Client: Which surface does my 64-residue minibinder cover on its target, a DUF7793 domain-containing protein from a Flavobacteriales bacterium?

The target sequence is MQNDKVELPKIELDDVVITFLEDELCHFHFTNTDEEIQKDCIVELHDAIKDHKKVEKCYMIISTEPGSRMTQEARDYASSKAFDEIAKADAIIRADYSHEMAANFFIRFNRPQRPVRLFPDMDHALAWINGLRDGQDMDSKI

The starting binder is SNQREFTEEQKDELREENRIAVKEILSGGTEAEQRKAFEIIYEYLEEVHEELARDFRRIWEEER

Folding the sequences together gives this model.
Amino acid sequence: MQNDKVELPKIELDDVVITFLEDELCHFHFTNTDEEIQKDCIVELHDAIKDHKKVEKCYMIISTEPGSRMTQEARDYASSKAFDEIAKADAIIRADYSHEMAANFFIRFNRPQRPVRLFPDMDHALAWINGLRDGQDMDSKI
Amino acid sequence: SNQREFTEEQKDELREENRIAVKEILSGGTEAEQRKAFEIIYEYLEEVHEELARDFRRIWEEER
Repeated sequence: MQNDKVELPKIELDDVVITFLEDELCHFHFTNTDEEIQKDCIVELHDAIKDHKKVEKCYMIISTEPGSRMTQEARDYASSKAFDEIAKADAIIRADYSHEMAANFFIRFNRPQRPVRLFPDMDHALAWINGLRDGQDMDSKI
Repeated sequence: SNQREFTEEQKDELREENRIAVKEILSGGTEAEQRKAFEIIYEYLEEVHEELARDFRRIWEEER
């Protein structure tokens, strides 16, 4: 029986697929490996999430096809204040050693206002996000 | 591309981040993977602040 819960809300853009796994949990997956992902794609991604989210801010899980690349202008926009308005935290599923090392540098260099971390896969990313959600509850109990 | 301006204190902090990054890159991976990580970061720094890009390359050459 495959029914009403199989089709998660999904928005397919030219270079990225957005899936709301829960009302406050948004996964987006970059699909283009032929060309560098431009800033315009990230602007469209931002606007699509903003228009479709049902809560003020979402936890984000970010993944890419292997070999997917982004211009620096696109990276800068993705780390900008505009995304702080819609994102609580970013869990990035790493592609390989080189991009993990570069991402670690970019995180330290840009000092984002929200938590950002890299993970080997979806399960680790979800575990981290669930820990953040639980920590919010535990903080309020103190 | 736009070069960003930093105070001397900010530049000192970013030079330390350069050292941390180089040491992290060199701590694992294959030589090809290490070089690719260097190239990604260097290209970013070159667009953002040429002085910091040169510092990153200098440390890379020194630590290898």

Consultant: Mainly a helical stretch running from the target's Tyr97 to Asn110. The binder's first two helices lie against Met101, Ala102, Phe105, Phe106 and Phe109, with Arg108 and Arg111 alongside. All structures and binding effects here are computed, and none has been tested experimentally. Each design is compared with the template, meaning the best binder so far.

Client: Does Glu24Leu + Ile25Asp + Ala37Arg make the binder less effective?

Consultant: Yes, far less effective by prediction, with no reliable bound structure. In the template, the binder's Glu24 forms a salt bridge with the target's Arg108, Ile25 touches Met101, and Ala37 sits against Ser98 and Met101. The mutations remove that charge pair and put charges at two packing positions. Any of them could be responsible.

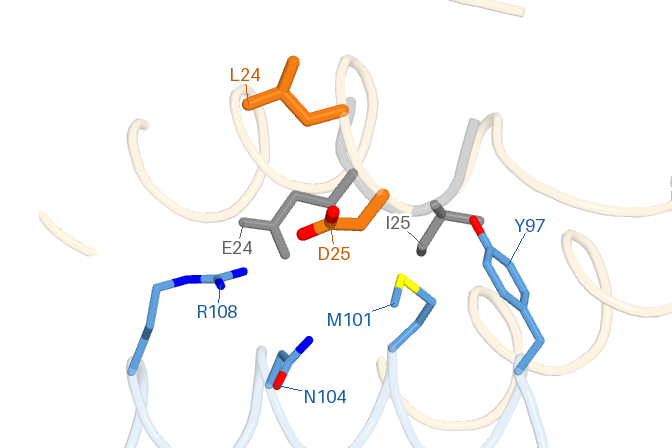
Ile25Asp and Glu24Leu, overlaid on the template's pose near Tyr97, Met101 and Arg108, with old side chains gray, new ones orange and target residues blue. Each close-up shows one of several predicted models, with close polar atoms joined by dashes; the description keeps to bonds found in a majority of the models.

Client: Suppose Ile20Asp + Gly29Phe + Ala37Leu were present. Would it become a poorer binder?

Consultant: Yes, a much poorer one is predicted, and the model cannot place it with confidence. The binder's Ile20 and Gly29 only graze the target's Arg108 and Tyr97, respectively, whereas Ala37 fits directly against the target helix. Leucine may be too large there, though the other mutations could also matter.

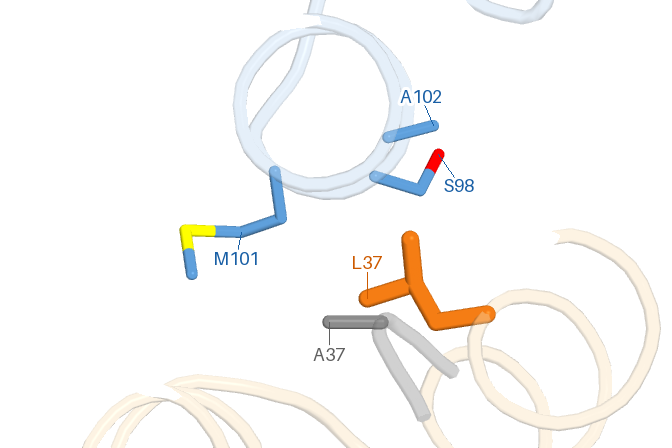
Ala37Leu beside the target's Ser98, Met101 and Ala102.

Client: If Thr7Ser went in, would the complex be more or less stable?

Consultant: About equally stable in the model. This binder loop position makes no lasting target contact with either side chain, so losing a methyl group probably matters little.

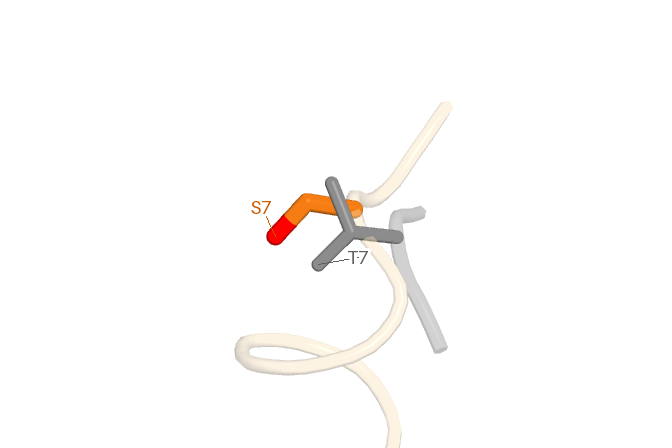
Thr7Ser, with no target residue close enough to draw.

Client: Does Phe6Tyr + Thr7Ser + Tyr42Leu weaken binding?

Consultant: No, predicted binding is about the same. Tyrosine keeps the aromatic ring that binder position 6 rests on the target's Phe109, while positions 7 and 42 stay off the interface. The binder's Arg4 gains a salt bridge to the target's Asp76, without evident benefit.

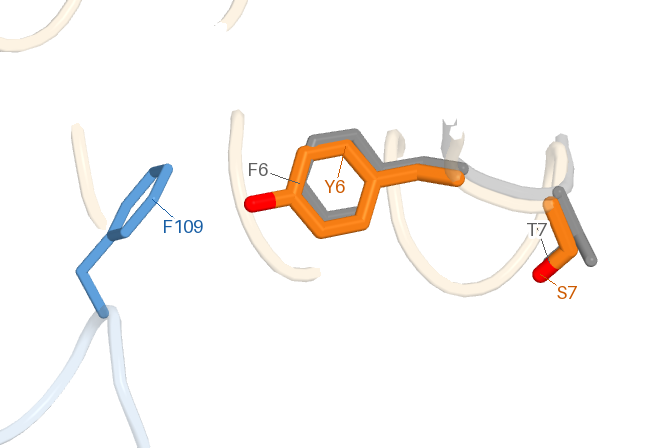
Phe6Tyr and Thr7Ser, with the target's Phe109.

Client: Suppose the binder carried Ala37Gln + Tyr44Ser. Would it bind more poorly?

Consultant: Yes, far more poorly, the prediction says, leaving no trustworthy bound arrangement. The binder's Tyr44 normally lies against the target's Gln72, Phe106 and Phe109 and hydrogen-bonds to Asn110. Serine cannot fill that space, and glutamine may crowd position 37. Every larger replacement for Ala37 has fared badly, but always alongside other mutations.

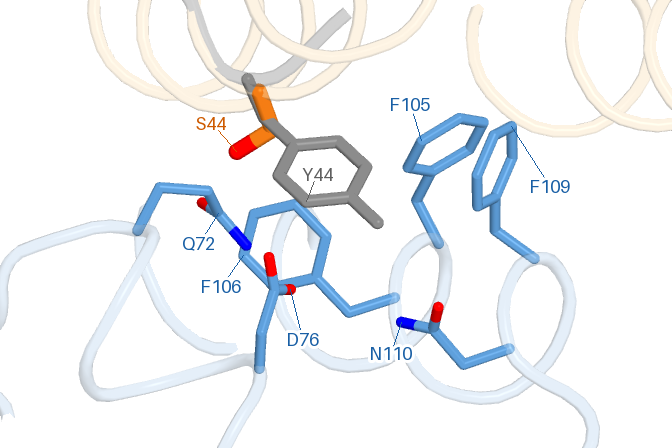
Tyr44Ser, overlaid on the template's pose near the target's Gln72, Phe106, Phe109 and Asn110.

Client: With Ser27Asp, would the complex gain or lose stability?

Consultant: Its computed stability hardly changes. At this end of the binder's first helix, both serine and aspartate merely brush the target's Tyr97, which suggests an edge position with room for a charge.

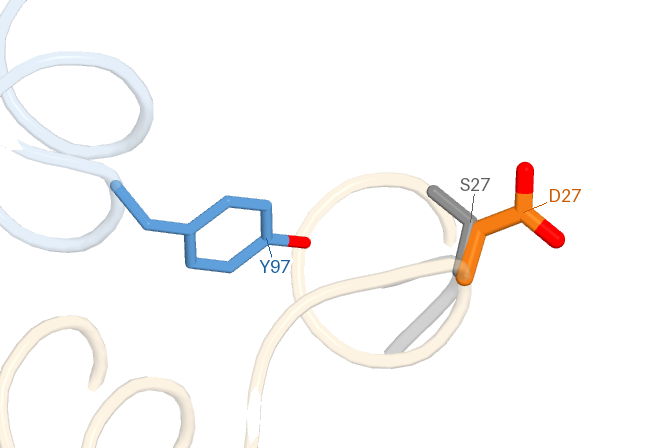
Ser27Asp near the target's Tyr97.

Client: Does Leu45Phe render the binder less effective?

Consultant: Yes, it is predicted to be less effective. Both side chains reach from the binder's second helix to the target's Phe105 and Phe109, but with phenylalanine the binder's Glu17 loses its packing and salt bridge with Arg108. I infer that the bulkier, rigid ring disturbs the fit. An aromatic surface does not always welcome another ring.

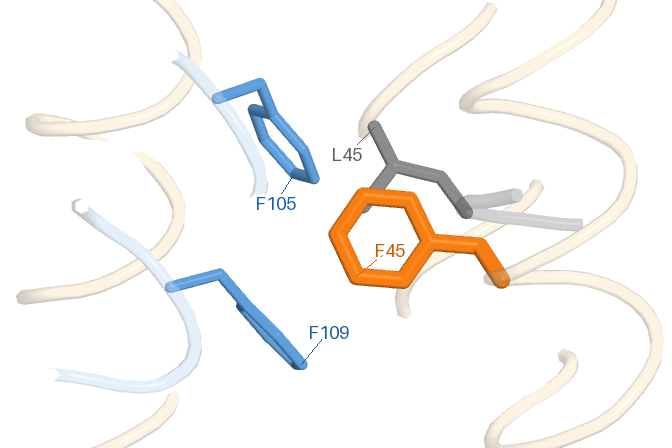
Leu45Phe against the target's Phe105 and Phe109.

Client: Suppose Ala21Gln + Phe56Tyr were present. Would binding suffer?

Consultant: No, it is expected to be about as good as before. Gln21 keeps alanine's contact with the target's Phe105, and Tyr56 newly reaches that ring from the binder's third helix. The binder's Asn18 gains a hydrogen bond to the target's Arg108, while Glu24 switches its salt bridge from Arg108 to Arg117. These gains and losses may offset each other.

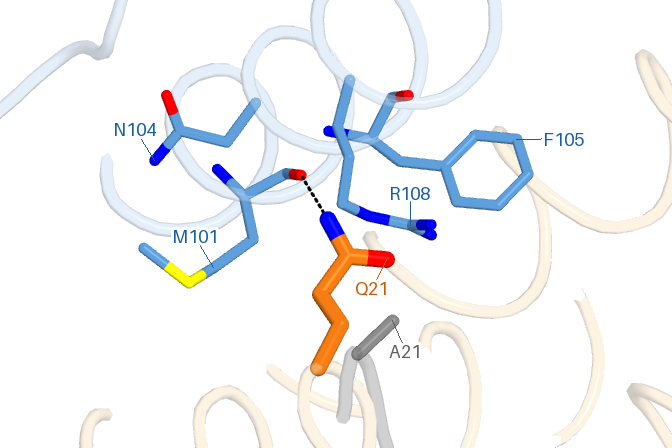
Ala21Gln near the target's Phe105 and Arg108, with the old binder overlaid on the new pose.

Client: If Glu13Ile + Glu17Lys went in, would the complex be more or less stable?

Consultant: About equally stable, as modeled. The binder's glutamates give up their salt bridges to the target's Arg111 and Arg108, and both replacements touch Ile142, the target's last residue. Those bridges appear dispensable, perhaps because water competes for such charges, although the new contacts may compensate.

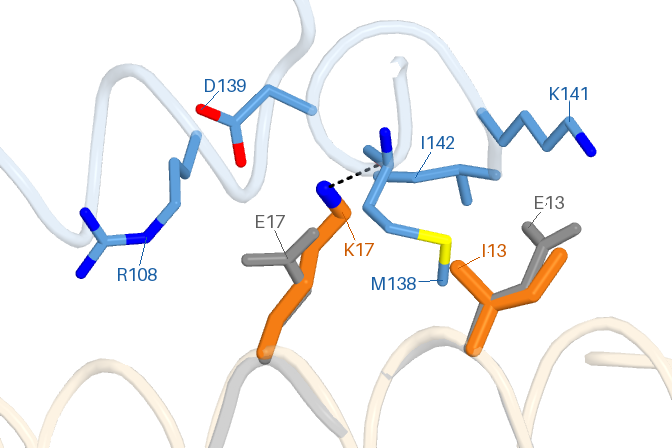
Glu17Lys and Glu13Ile near the target's Arg108 and Ile142, with the old binder overlaid on the new pose.

Client: Does Lys36His + Leu45Met make it a less effective binder?

Consultant: No, it is predicted to be similarly effective. The binder's His36 retains lysine's contact with the target's Ser98 and adds a hydrogen bond to it. Met45 keeps Phe105 but loses Phe109. Flexible methionine may fit where phenylalanine's ring is awkward.

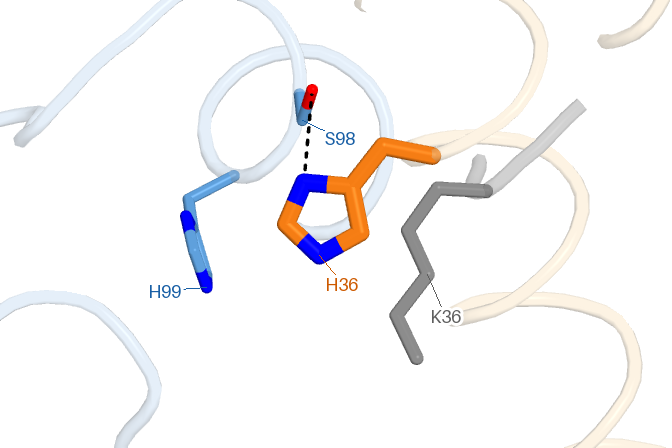
Lys36His beside the target's Ser98 and His99.

Client: Suppose it had Ile20Val + Lys36Arg + Leu45Met. Would it be a poorer binder?

Consultant: No, about as good in the prediction. Binder position 20 loses its faint contact with the target's Arg108, Arg36 leans on Ser98 as lysine does, and Met45 again touches Phe105. Methionine thus looks tolerable even without the hydrogen bond from His36.

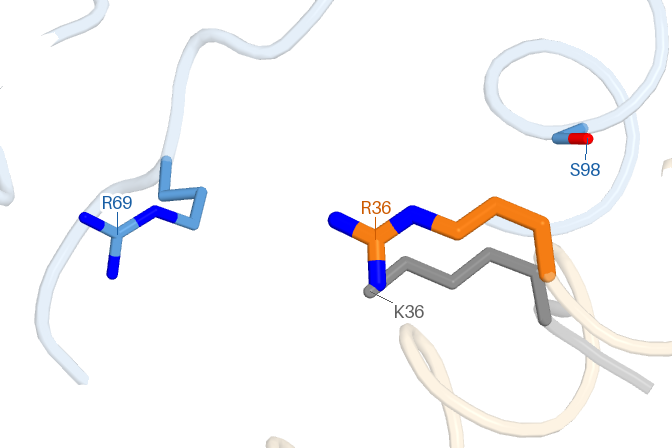
Lys36Arg near the target's Arg69 and Ser98.

Client: Would Ile25Phe + Gly28Lys + Ile41Phe leave the complex more or less stable?

Consultant: Less stable, by prediction. The binder's Phe25 spreads across the target's Met101, Asn104 and Phe105, while Phe41 gives up Ala102 and touches Phe105, Phe106 and Phe109. However, the backbone hydrogen bonds linking binder positions 24, 25 and 28 to the target's Tyr97 disappear, as does Glu17's hold on Arg108. The added bulk may shift the helices, though no single mutation can be blamed.

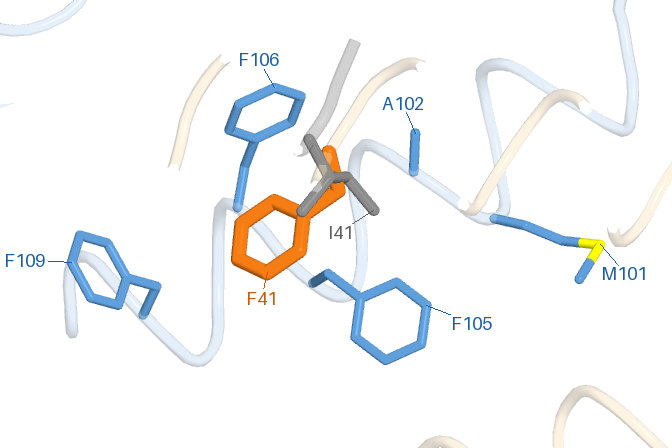
Ile41Phe among the target's Ala102, Phe105, Phe106 and Phe109.

Client: Does Arg4Gln + Glu13Asp reduce the binder's effectiveness?

Consultant: No, computed binding stays about level. The shorter Asp13 still forms a salt bridge with the target's Arg111. The binder's Arg4 only skims Phe109 and Asn110 in this template, so little seems lost when glutamine makes no persistent contact.

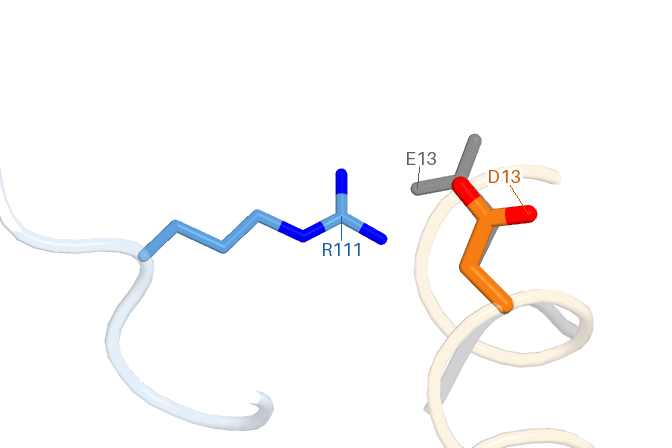
Glu13Asp beside the target's Arg111.

Client: Suppose Lys36Ala + Glu47Gly were present. Would the binder be poorer?

Consultant: No, it is predicted to be far better, and this becomes the template. Binder position 36 now hardly reaches the target's Ser98, and position 47 grazes Gln72 as before. Elsewhere, the binder's Arg4 pairs with Asp76, Glu24 gains contact with Met101 and a hydrogen bond to Asn104, and Glu33 loses its backbone hydrogen bond to Ser98. Trimming long, charged side chains may let the helices settle, but the contacts do not explain so large a gain or show which mutation supplies it.

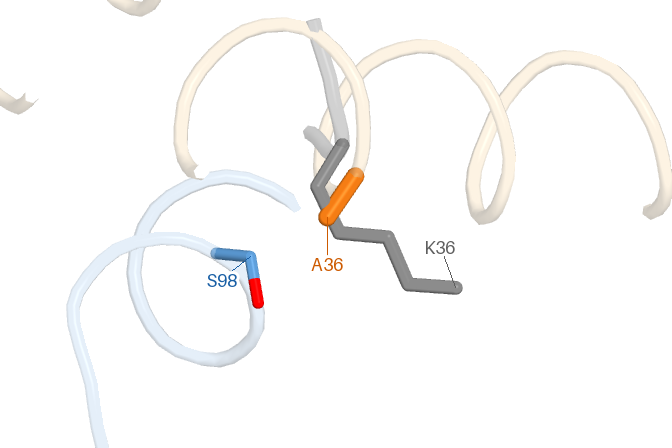
Lys36Ala beside the target's Ser98.

Client: If Ile40Asn went into that template, would the complex be more or less stable?

Consultant: More stable in the model, so it is carried forward. The binder's Ile40 touches the target's Ser98, Ala102 and Phe106. Asparagine keeps Ala102, loses Phe106 and hydrogen-bonds to Ser98. The binder's Ala36 also gains a backbone hydrogen bond to Ser98, and Val48 meets Gln72. This lone mutation suggests that the spot, at the margin of the hydrophobic patch, suits a neutral polar group.

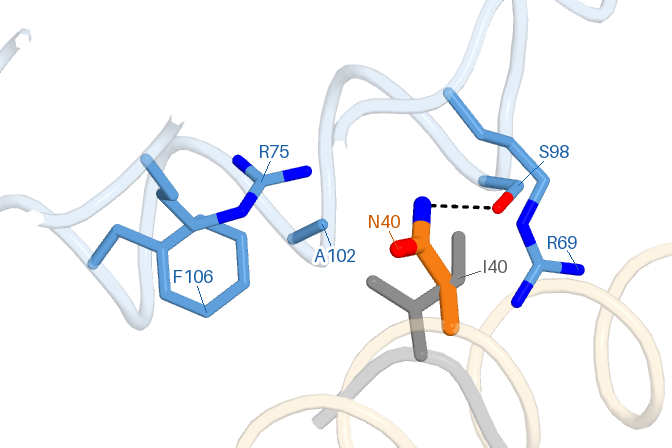
Ile40Asn near the target's Ser98, Ala102 and Phe106.

Client: Does Leu14His + Asn40Tyr + Arg64Gln render it less effective?

Consultant: No, more effective by prediction, and all three enter the template. The binder's Tyr40 gives up the hydrogen bond to the target's Ser98 but forms one to the backbone of Met70, while lying against Arg69, Ala102 and Phe106. His14 touches Phe109 as leucine does, and position 64 stays off the interface. The binder's Glu17 moves its salt bridge from Arg108 to Arg111. Tyrosine's combination of ring and hydroxyl is a plausible cause, though its contribution is not isolated.

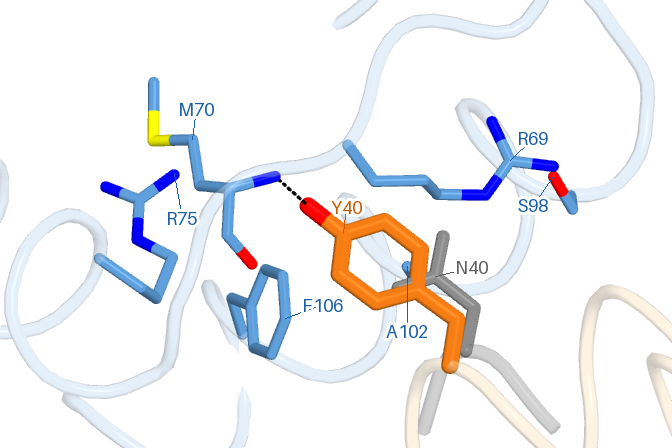
Asn40Tyr among the target's Arg69, Met70, Ala102 and Phe106.

Client: Suppose Arg4Met were added. Would it become a poorer binder?

Consultant: No, it is expected to bind about as well, so the template keeps Arg4. This binder loop residue trades a salt bridge with the target's Asp76 for hydrophobic contact with Phe109. That bridge therefore seems replaceable.

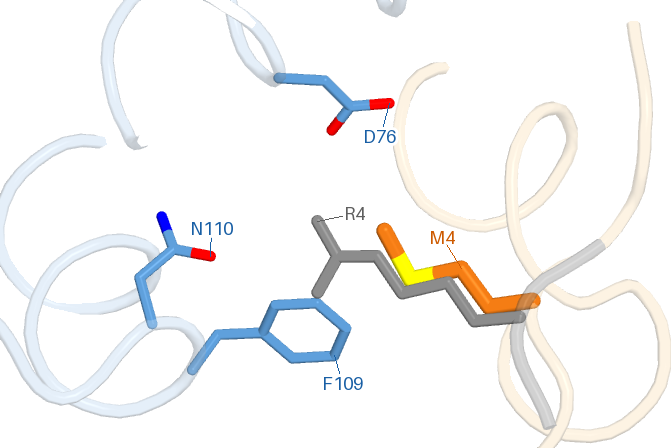
Arg4Met near the target's Asp76 and Phe109.

Client: If Glu24Arg + Glu33Asp + Tyr40Arg went in, would the complex be more or less stable?

Consultant: Far less stable, the model predicts. The binder's Arg40 hydrogen-bonds to the target's Ser98 and the backbone of Ser68, but loses Phe106 and Met70 and brings positive charge close to Arg69. Arg24 keeps its backbone bond to Tyr97 but loses the salt bridge with Arg108, while Asp33 still touches Tyr97. The binder's Arg4 and Tyr44 also let go of Asp76. Repulsion from the target's arginines is a likely factor, though the mutations cannot be judged separately.

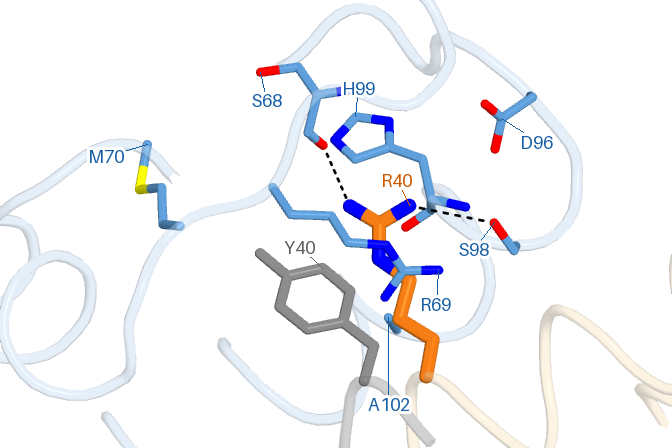
Tyr40Arg near the target's Ser68, Arg69 and Ser98.

Client: Which design is best overall?

Consultant: The one carrying Leu14His + Lys36Ala + Ile40Tyr + Glu47Gly + Arg64Gln. It is predicted to bind far better than the starting binder, with a confidently modeled interface.

Its sequence is SNQREFTEEQKDEHREENRIAVKEILSGGTEAEQRAAFEYIYEYLEGVHEELARDFRRIWEEEQ

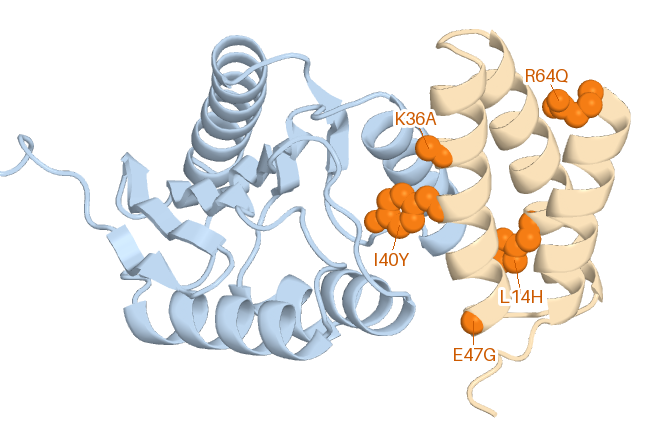
The whole final complex, with the target pale blue, the binder pale orange and side chains that differ from the start as orange spheres.

Client: So what does this target want from a binder?

Consultant: The predictions favor aliphatic side chains at binder positions 25, 41 and 45 over the target's Met101, Ala102, Phe105 and Phe109, with a small Ala37 and a broad Tyr44 alongside. They also favor keeping the backbone hydrogen bonds from binder positions 24, 25 and 28 to the target's Tyr97, and an acidic residue at 24 near Arg108.

At binder position 40, they prefer a neutral hydrogen-bonding side chain, asparagine or, in the best design, tyrosine. Small residues at 36 and 47 are favored as a pair, while the salt bridges from 4, 13 and 17 look negotiable.

They argue against phenylalanine at 45. With less certainty, because those mutations come in groups, they also disfavor enlarging 37, shrinking 44, adding rings at 25 and 41, and placing positive charge at 24 or 40, beside the target's arginines.